Biochemist: The target is a DUF3253 domain-containing protein from Hyphomicrobiales, possibly just one domain of it.

Target sequence: MTRSTDSILEAIRRLVAERGPGKTICPTEAAKASAKADGLEGDAWQGRIKAVRAAAVGLARAGEVAIYRKGKPVDPDDFKGVYRIGLPAEDTIDPSSRPEPQAESRDRDPDEAP

Starting nanobody: AVQLQASGGGFVQPGGSLRLSCAASGFTKLTGPMNWFRQAPGKEREFVSEINLQFGRTYYADSVKGRFTISRDNSKNTVYLQMNSLRAEDTATYYCAKLRIFLRPGEREYYWGQGTQVTVSS

Predicted complex (target, then binder):
């Protein structure tokens, strides 16, 4: 994995998390952030647009983000055109289900490992 | 509480077939990745197959492509694994899992089902 690939992945992850649920970023934001993180100036971010798309697709396949077009999530393996990146849709838990709210590893202050 | 119930394992001869089921309960909306993993004795748990419940897109480990088919029943919150042309190397405990999606990227957790044993032997 190259330095620019690492900074692109990190930029997408950070910006999407900062933007939060129900909101999205555009690929230009990620390209600019990654270029800035690598100390690049001017329009150097433009050369990263294709790599941002590839990274966003990879993250979406991994379940870390979702690809959006016209406000709707789309299949990351089958889309064209203008897109945005955001948090994936979440499962909804039945509020009347058994009161075991702890999905096991949810309590992940898991210094239990040591 | 969320619960995944895996079933359908058993003994089968090489070349045979089995169909595993994983029923999910505790959800009013179930979406995104849902997986099958397997673990043979003395080995690490390995990925077998995934279906994205939102889009229907499927993925397979190279070792099972063309032989295994993952599918879903939208009305029952159930995912299936049809296993055909079984080989001795497919012997393992098979686990279903549902990816938990968090606001902290880079961290992956699963809800895990109990395993179901698949044994392929002459």
């Amino acid at each position: 994995m190259t330095r620019s690939t690492d900074s692109i992945l990190e930029a997408i992850r950070r910006l999407v998390a900062e933007r939060g649920p129900g909101k999205t970023i555009c690929p230009t934001e990620a390209a600019k952030a990654s270029a800035k993180a690598d100390g690049l100036e001017g329009d150097a971010w433009q050369g990263r647009i294709k790599a941002v798309r590839a990274a966003a697709v990879g993250l979406a396949r991994a379940g870390e983000v979702a690809i959006y077009r016209k406000g709707k999530p789309v299949d990351p393996d089958d889309f064209k055109g203008v897109y945005r990146i955001g948090l994936p849709a979440e499962d909804t838990i039945d509020p009347s289900s058994r009161p075991e709210p702890q999905a096991e590893s949810r309590d992940r202050d898991p210094d239990e490992a040591p | 509480a969320v619960q995944l119930q895996a079933s359908g394992g058993g003994f089968v001869q090489p070349g045979g077939s089995l169909r595993l089921s994983c029923a999910a309960s505790g959800f009013t909306k179930l979406t995104g990745p849902m997986n099958w993993f397997r673990q043979a004795p003395g080995k690490e748990r390995e990925f077998v197959s995934e279906i994205n419940l939102q889009f229907g897109r499927t993925y397979y480990a190279d070792s099972v492509k063309g032989r295994f088919t993952i599918s879903r029943d939208n009305s029952k919150n159930t995912v299936y694994l049809q296993m055909n042309s079984l080989r001795a190397e497919d012997t393992a405990t098979y686990y279903c899992a549902k990816l938990r999606i968090f606001l902290r990227p880079g961290e992956r957790e699963y809800y895990w089902g109990q395993g179901t044993q698949v044994t392929v032997s002459s």

Where does the nanobody sit?

Structural biologist: Mainly on target loops, including Pro73 to Asp77 and the acidic stretch from Ala89 to Asp94, with helical residues Arg13, Arg61 and Ala62 also involved. Numbering runs sequentially along each chain, not by antibody convention. Every effect comes from comparing modelled interfaces, so structures and outcomes alike are computed rather than measured.

Biochemist: What does tryptophan in place of Tyr111 do in the binder's CDR3?

Structural biologist: The tyrosine only grazes target Ile93 and Glu104. Predicted affinity increases, making this candidate the current lead. The binder shifts and the tryptophan rests against target Ile93, probably because its larger ring reaches that hydrophobic side chain better.

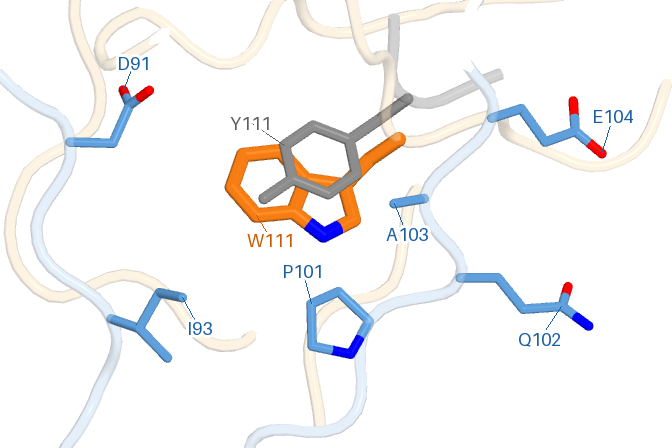
Tryptophan (orange) in place of Tyr111 (gray), with target residues in blue, including Asp91, Ile93 and Glu104. Only one of the repeated predictions is pictured each time, with dashes for its possible hydrogen bonds; the discussion ignores those that don't recur across predictions.

Biochemist: And in CDR1, arginine in place of Gly26 with methionine in place of Thr31?

Structural biologist: Their backbones hydrogen-bond to target Asp94 and Asp91 respectively, and Thr31 touches target Ala89. Predicted affinity is lower than the current lead's. Arginine adds contact with target Ser97 and methionine with target Glu90, but binder Lys29 stops packing against target Thr92. Neither mutation can be blamed alone.

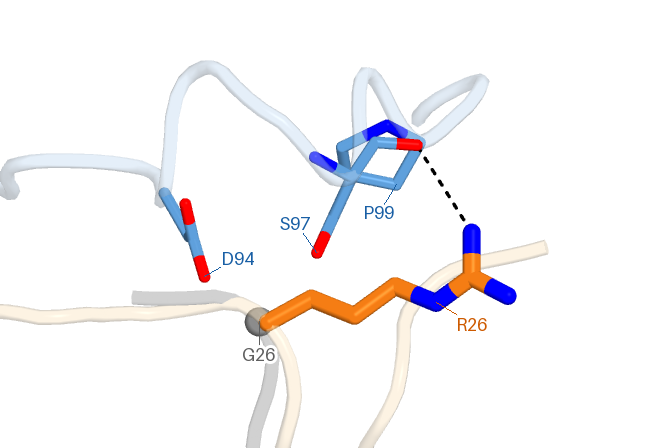
Arginine in place of Gly26, with target Asp94, Ser97 and Pro99.

Biochemist: What about leucine in place of Tyr59, in CDR2?

Structural biologist: That tyrosine lies against target Arg61 and hydrogen-bonds to target Asp77. Predicted affinity decreases. Leucine makes no lasting contact, and binder Arg57 loses its salt bridge to target Asp75 while approaching the like-charged target Arg61. Both ring and hydroxyl seem useful.

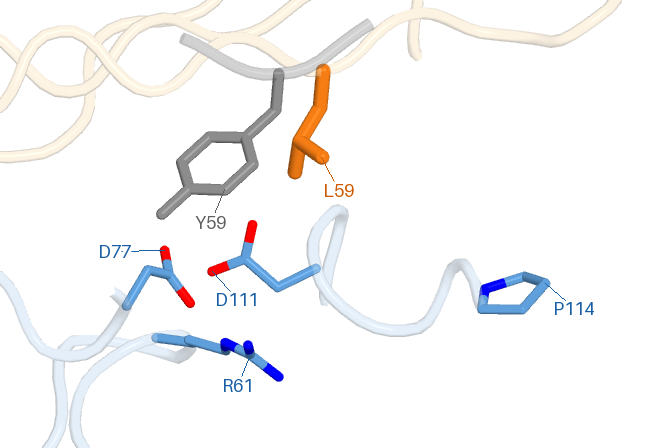
Leucine in place of Tyr59, with target Arg61 and Asp77.

Biochemist: How does asparagine in place of Leu30 fare?

Structural biologist: This CDR1 leucine hardly reaches target Asp91. Predicted affinity is far lower, and the binder cannot be placed reliably. Target contacts don't explain that; perhaps leucine supports the loop's own shape.

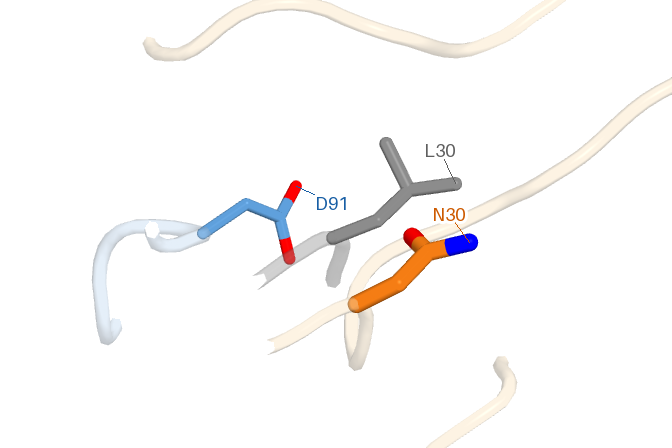
Asparagine in place of Leu30, with target Asp91.

Biochemist: And arginine in place of Thr31?

Structural biologist: Threonine touches target Ala89 and bonds through its backbone to target Asp91. Predicted affinity decreases sharply. Arginine keeps both contacts and adds a hydrogen bond to the backbone of target Glu90, so the contacts leave the loss unexplained. Acidic neighbors don't guarantee that a positive charge helps.

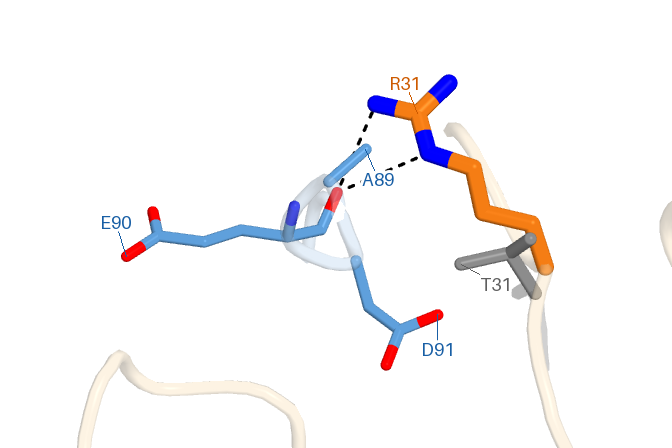
Arginine in place of Thr31, with target Ala89, Glu90 and Asp91.

Biochemist: What happens with arginine in place of Ile101, in CDR3?

Structural biologist: Isoleucine sits against target Pro88 and Glu90. Predicted affinity is much higher, and this becomes the current lead, retaining Trp111. Arginine itself finds no stable partner, but the binder repositions: its Gln54 meets target Pro73, and its Gly106 backbone bonds to target Glu64. Removing isoleucine may allow a better overall fit.

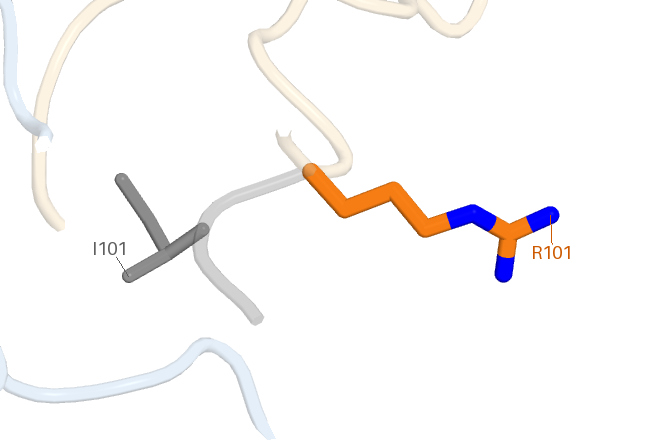
Arginine in place of Ile101, with the old binder overlaid on the new pose and no target residue close enough to show.

Biochemist: What about asparagine in place of Thr31?

Structural biologist: Threonine still contacts target Ala89 and Asp91. This candidate has lower predicted affinity. Asparagine adds a bond to the backbone of target Glu90, but the binder moves and its Lys29 loses packing against target Thr92, which may outweigh the gain.

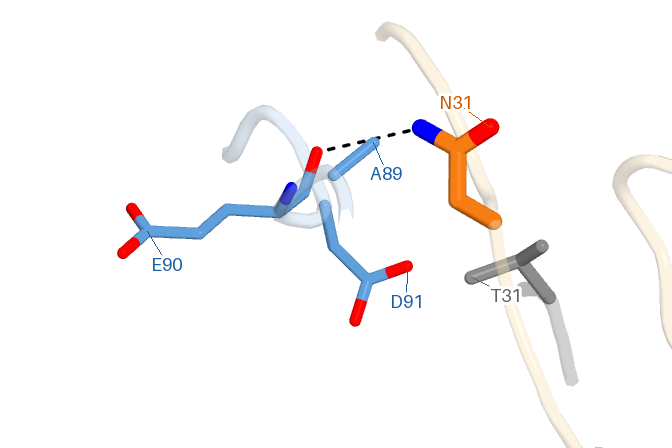
Asparagine in place of Thr31, with target Ala89, Glu90 and Asp91.

Biochemist: And that same mutation together with tyrosine in place of Phe102?

Structural biologist: Thr31 has the same partners, while Phe102 in CDR3 covers target Gly63 and Glu64. Predicted affinity decreases greatly, and no dependable arrangement emerges. Since asparagine alone costs less, the added hydroxyl probably contributes, perhaps by crowding the ring's seat.

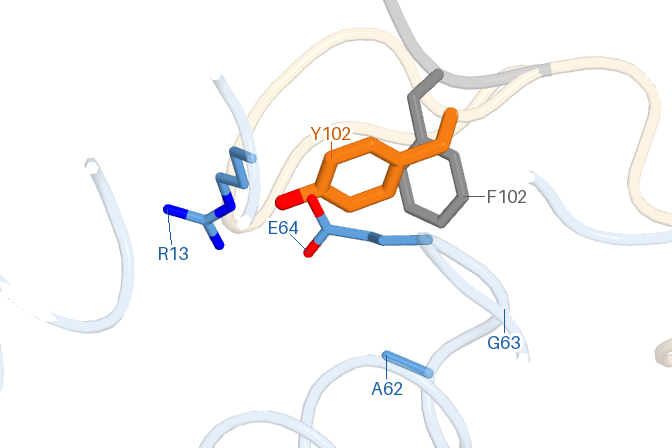
Tyrosine in place of Phe102, overlaid on the earlier pose, with target Arg13, Gly63 and Glu64.

Biochemist: How about glutamate in place of Gln54 with isoleucine in place of Leu103?

Structural biologist: Gln54 in CDR2 touches target Pro73; Leu103 in CDR3 has no consistent partner in the current lead. Predicted affinity is essentially unchanged, so neither mutation is kept. Glutamate still touches that proline, isoleucine meets target Arg106, and binder Glu109 reaches target Glu104. The two effects could be small or could cancel.

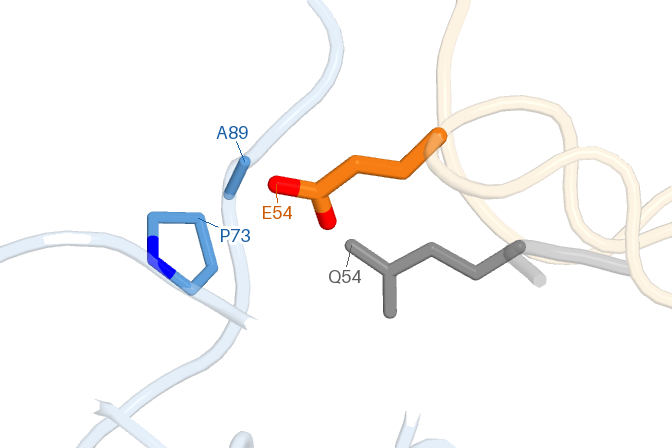
Glutamate in place of Gln54, with target Pro73 and Ala89.

Biochemist: What of glutamine in place of Thr28 with tyrosine in place of Pro105?

Structural biologist: Thr28 in CDR1 bonds to the backbone of target Thr92 through its own backbone and its side chain, and touches target Asp94; Pro105 in CDR3 leans on target Arg13. There is a large decrease in predicted affinity. Glutamine packs against target Thr92 but keeps only the backbone-to-backbone bond, and tyrosine merely brushes the arginine. Binder Gln54 and Gly106 also lose their contacts. Either mutation could be responsible.

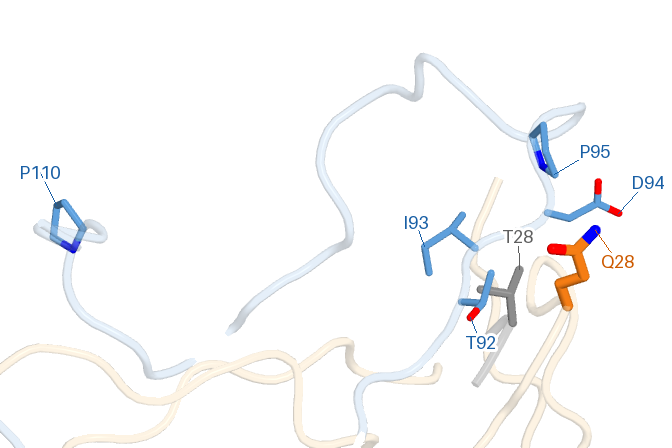
Glutamine in place of Thr28, with target Thr92, Ile93 and Asp94.

Biochemist: And isoleucine in place of Leu103 by itself?

Structural biologist: Leucine has no regular target contact. Predicted affinity is far lower. Isoleucine has no such contact either, so the interface offers no explanation, though its branching near the backbone might disturb CDR3. This suggests that binder Glu54 compensates in the earlier pair.

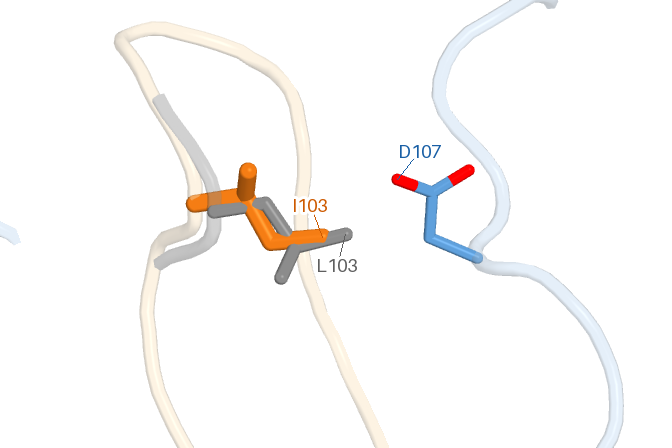
Isoleucine in place of Leu103, with target Asp107 and the old binder overlaid on the new pose.

Biochemist: What does threonine in place of Phe102 do?

Structural biologist: The ring spans target Gly63 and Glu64. With threonine, predicted affinity decreases. It touches only the glutamate, the binder shifts, and binder Arg57 loses its salt bridge to target Asp77. A flat, nonpolar ring probably suits the backbone exposed at the glycine.

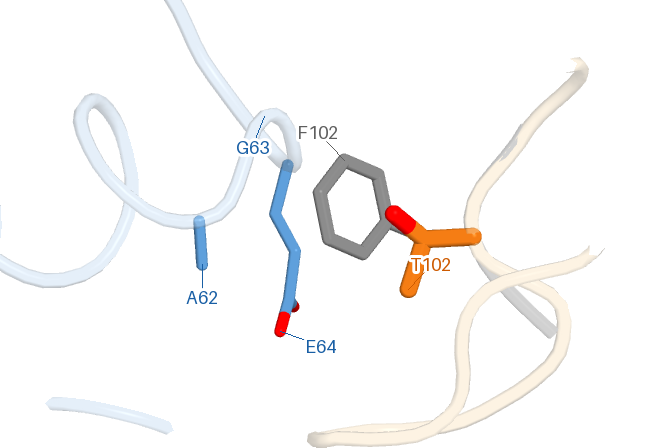
Threonine in place of Phe102, with target Ala62, Gly63 and Glu64 and the old binder overlaid on the new pose.

Biochemist: And methionine in place of Phe55, in CDR2?

Structural biologist: Phenylalanine lies along target Pro73, Val74, Asp75 and Pro76. Predicted affinity decreases steeply, and the binder's position becomes uncertain. Aromatic rings stack well on prolines, which flexible methionine probably cannot mimic despite being hydrophobic.

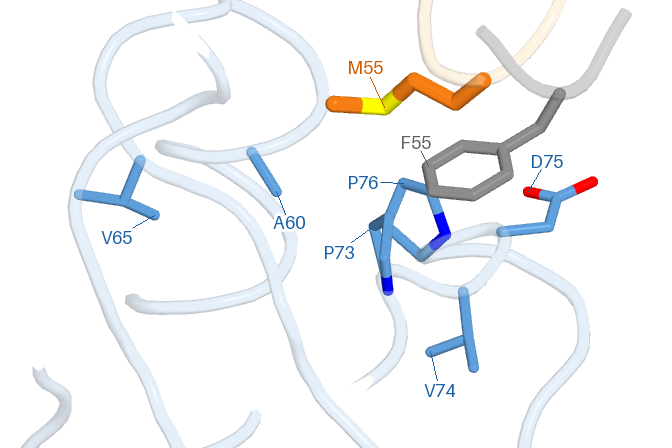
Methionine in place of Phe55, with target Pro73 through Pro76.

Biochemist: What about asparagine in place of both Phe55 and Pro105?

Structural biologist: They contact that same target loop and target Arg13, respectively. Predicted affinity is much lower, with no trustworthy placement. Making these nonpolar side chains polar plausibly weakens packing, but their shares can't be separated.

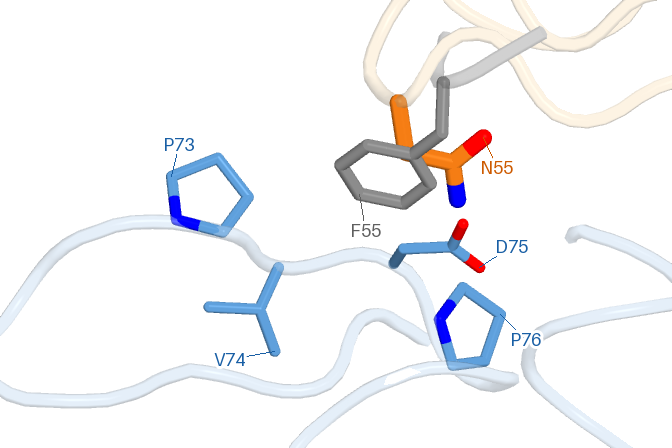
Asparagine in place of Phe55, with target Pro73 through Pro76.

Biochemist: How does lysine in place of Leu99 fare, in CDR3?

Structural biologist: The leucine only skims target Ala62 and Asp91. Predicted affinity decreases substantially, and the binder settles into no clear position. Such faint contacts don't account for the loss; a charge here may upset packing within the binder.

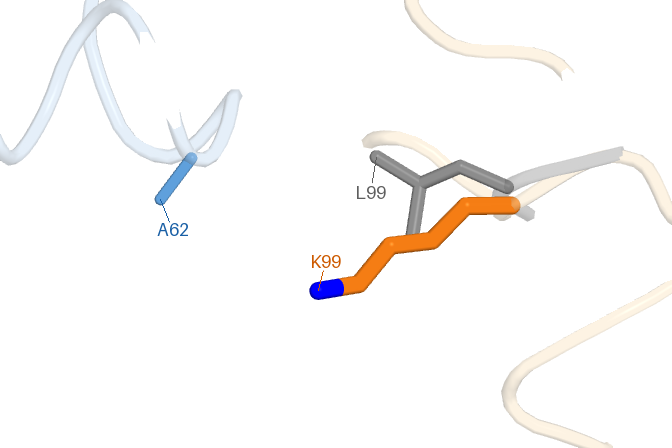
Lysine in place of Leu99, overlaid on the earlier pose, with target Ala62.

Biochemist: And serine in place of Phe27 with valine in place of Phe55?

Structural biologist: Phe27 in CDR1 rests on target Asp91 and Ile93, and Phe55 on target Pro73 through Pro76. The pair gives far lower predicted affinity and no convincing binding geometry. Losing rings at separate patches may remove too much packing, though neither mutation is isolated.

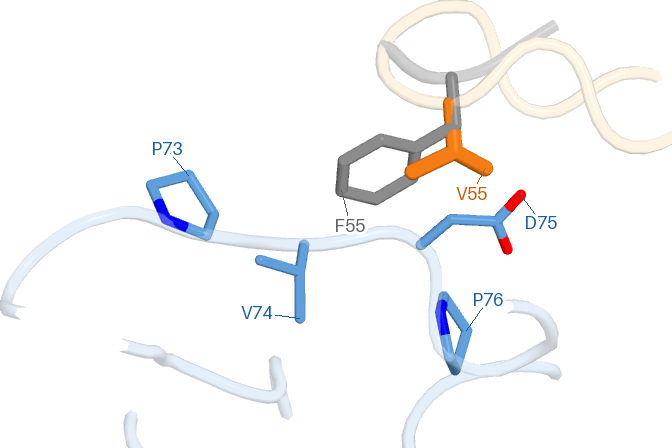
Valine in place of Phe55, overlaid on the earlier pose, with target Pro73 through Pro76.

Biochemist: What about glutamate in place of Gln54 with glycine in place of Arg101?

Structural biologist: Glutamine touches target Pro73, while the arginine has no stable partner. Predicted affinity is higher, so both mutations enter the current lead. Glutamate stays against the proline and glycine makes no lasting contact, but the binder shifts and its Arg108 now rests on target Ala62. Neither mutation can take sole credit, although position 101 seems not to need a side chain touching the target.

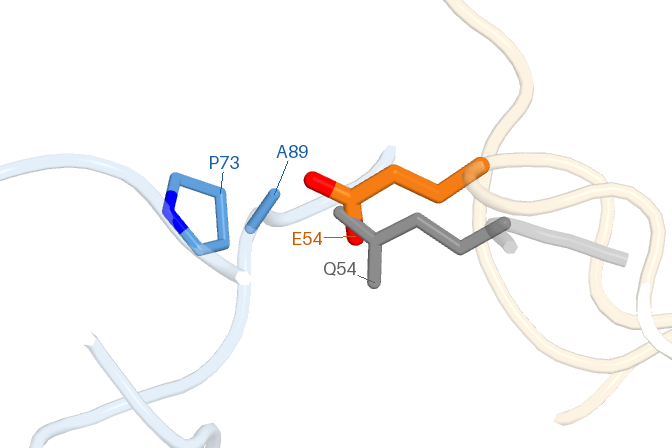
Glutamate in place of Gln54, with target Pro73 and Ala89.

Biochemist: And histidine in place of Thr31 with valine in place of Phe55?

Structural biologist: Threonine contacts target Ala89 and Asp91, and phenylalanine target Pro73 through Pro76. Predicted affinity decreases. Histidine adds contact with target Glu90, but valine misses target Pro76 and binder Lys29 loses packing against target Thr92. Either the added bulk at 31 or the shorter reach at 55 could be the cause.

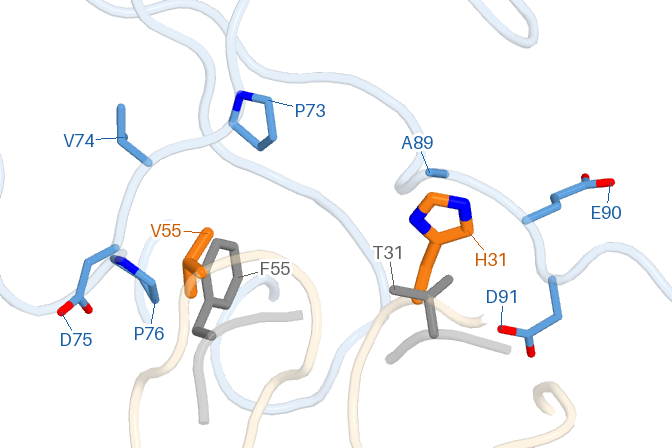
Valine in place of Phe55 and histidine in place of Thr31, with target Pro73 through Pro76 and Ala89 through Asp91.

Biochemist: Which candidate is best overall?

Structural biologist: The one with glutamate in place of Gln54, glycine in place of Ile101 and tryptophan in place of Tyr111. Its predicted affinity is far higher than the starting nanobody's, and its interface is modelled with confidence.

Final nanobody: AVQLQASGGGFVQPGGSLRLSCAASGFTKLTGPMNWFRQAPGKEREFVSEINLEFGRTYYADSVKGRFTISRDNSKNTVYLQMNSLRAEDTATYYCAKLRGFLRPGEREYWWGQGTQVTVSS

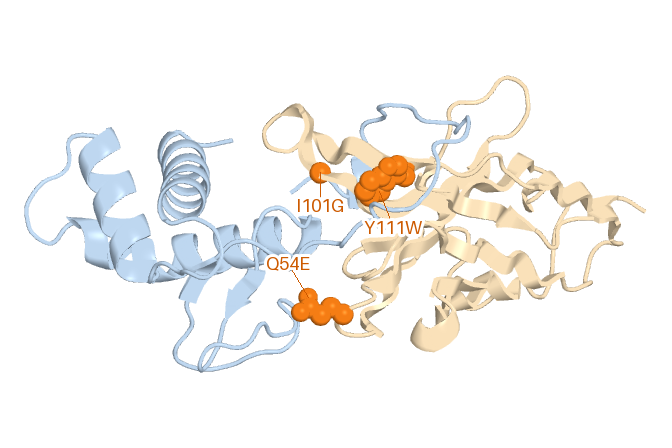
The whole final complex, with the target pale blue, the binder pale orange and the side chains that differ from the start as orange spheres.

Biochemist: So what does this target want from a binder?

Structural biologist: The predictions favor a CDR1 whose backbone pairs with target Thr92 and Asp94, surrounded by aromatic side chains: binder Phe27 and Trp111 on target Ile93, Phe55 along target Pro73 through Pro76, and Phe102 over target Gly63 and Glu64. Binder Tyr59 hydrogen-bonds to target Asp77, while binder Arg57, Lys98 and Arg108 form salt bridges with target Asp75, Asp91 and Glu112, respectively.

They also favor a small threonine at binder position 31, and glycine or arginine over isoleucine at 101. They argue against giving up the rings at 55, 59 and 102, enlarging residue 31 for an extra contact, and assuming that binder Leu30, Leu99 and Leu103 are free to change just because they hardly meet the target.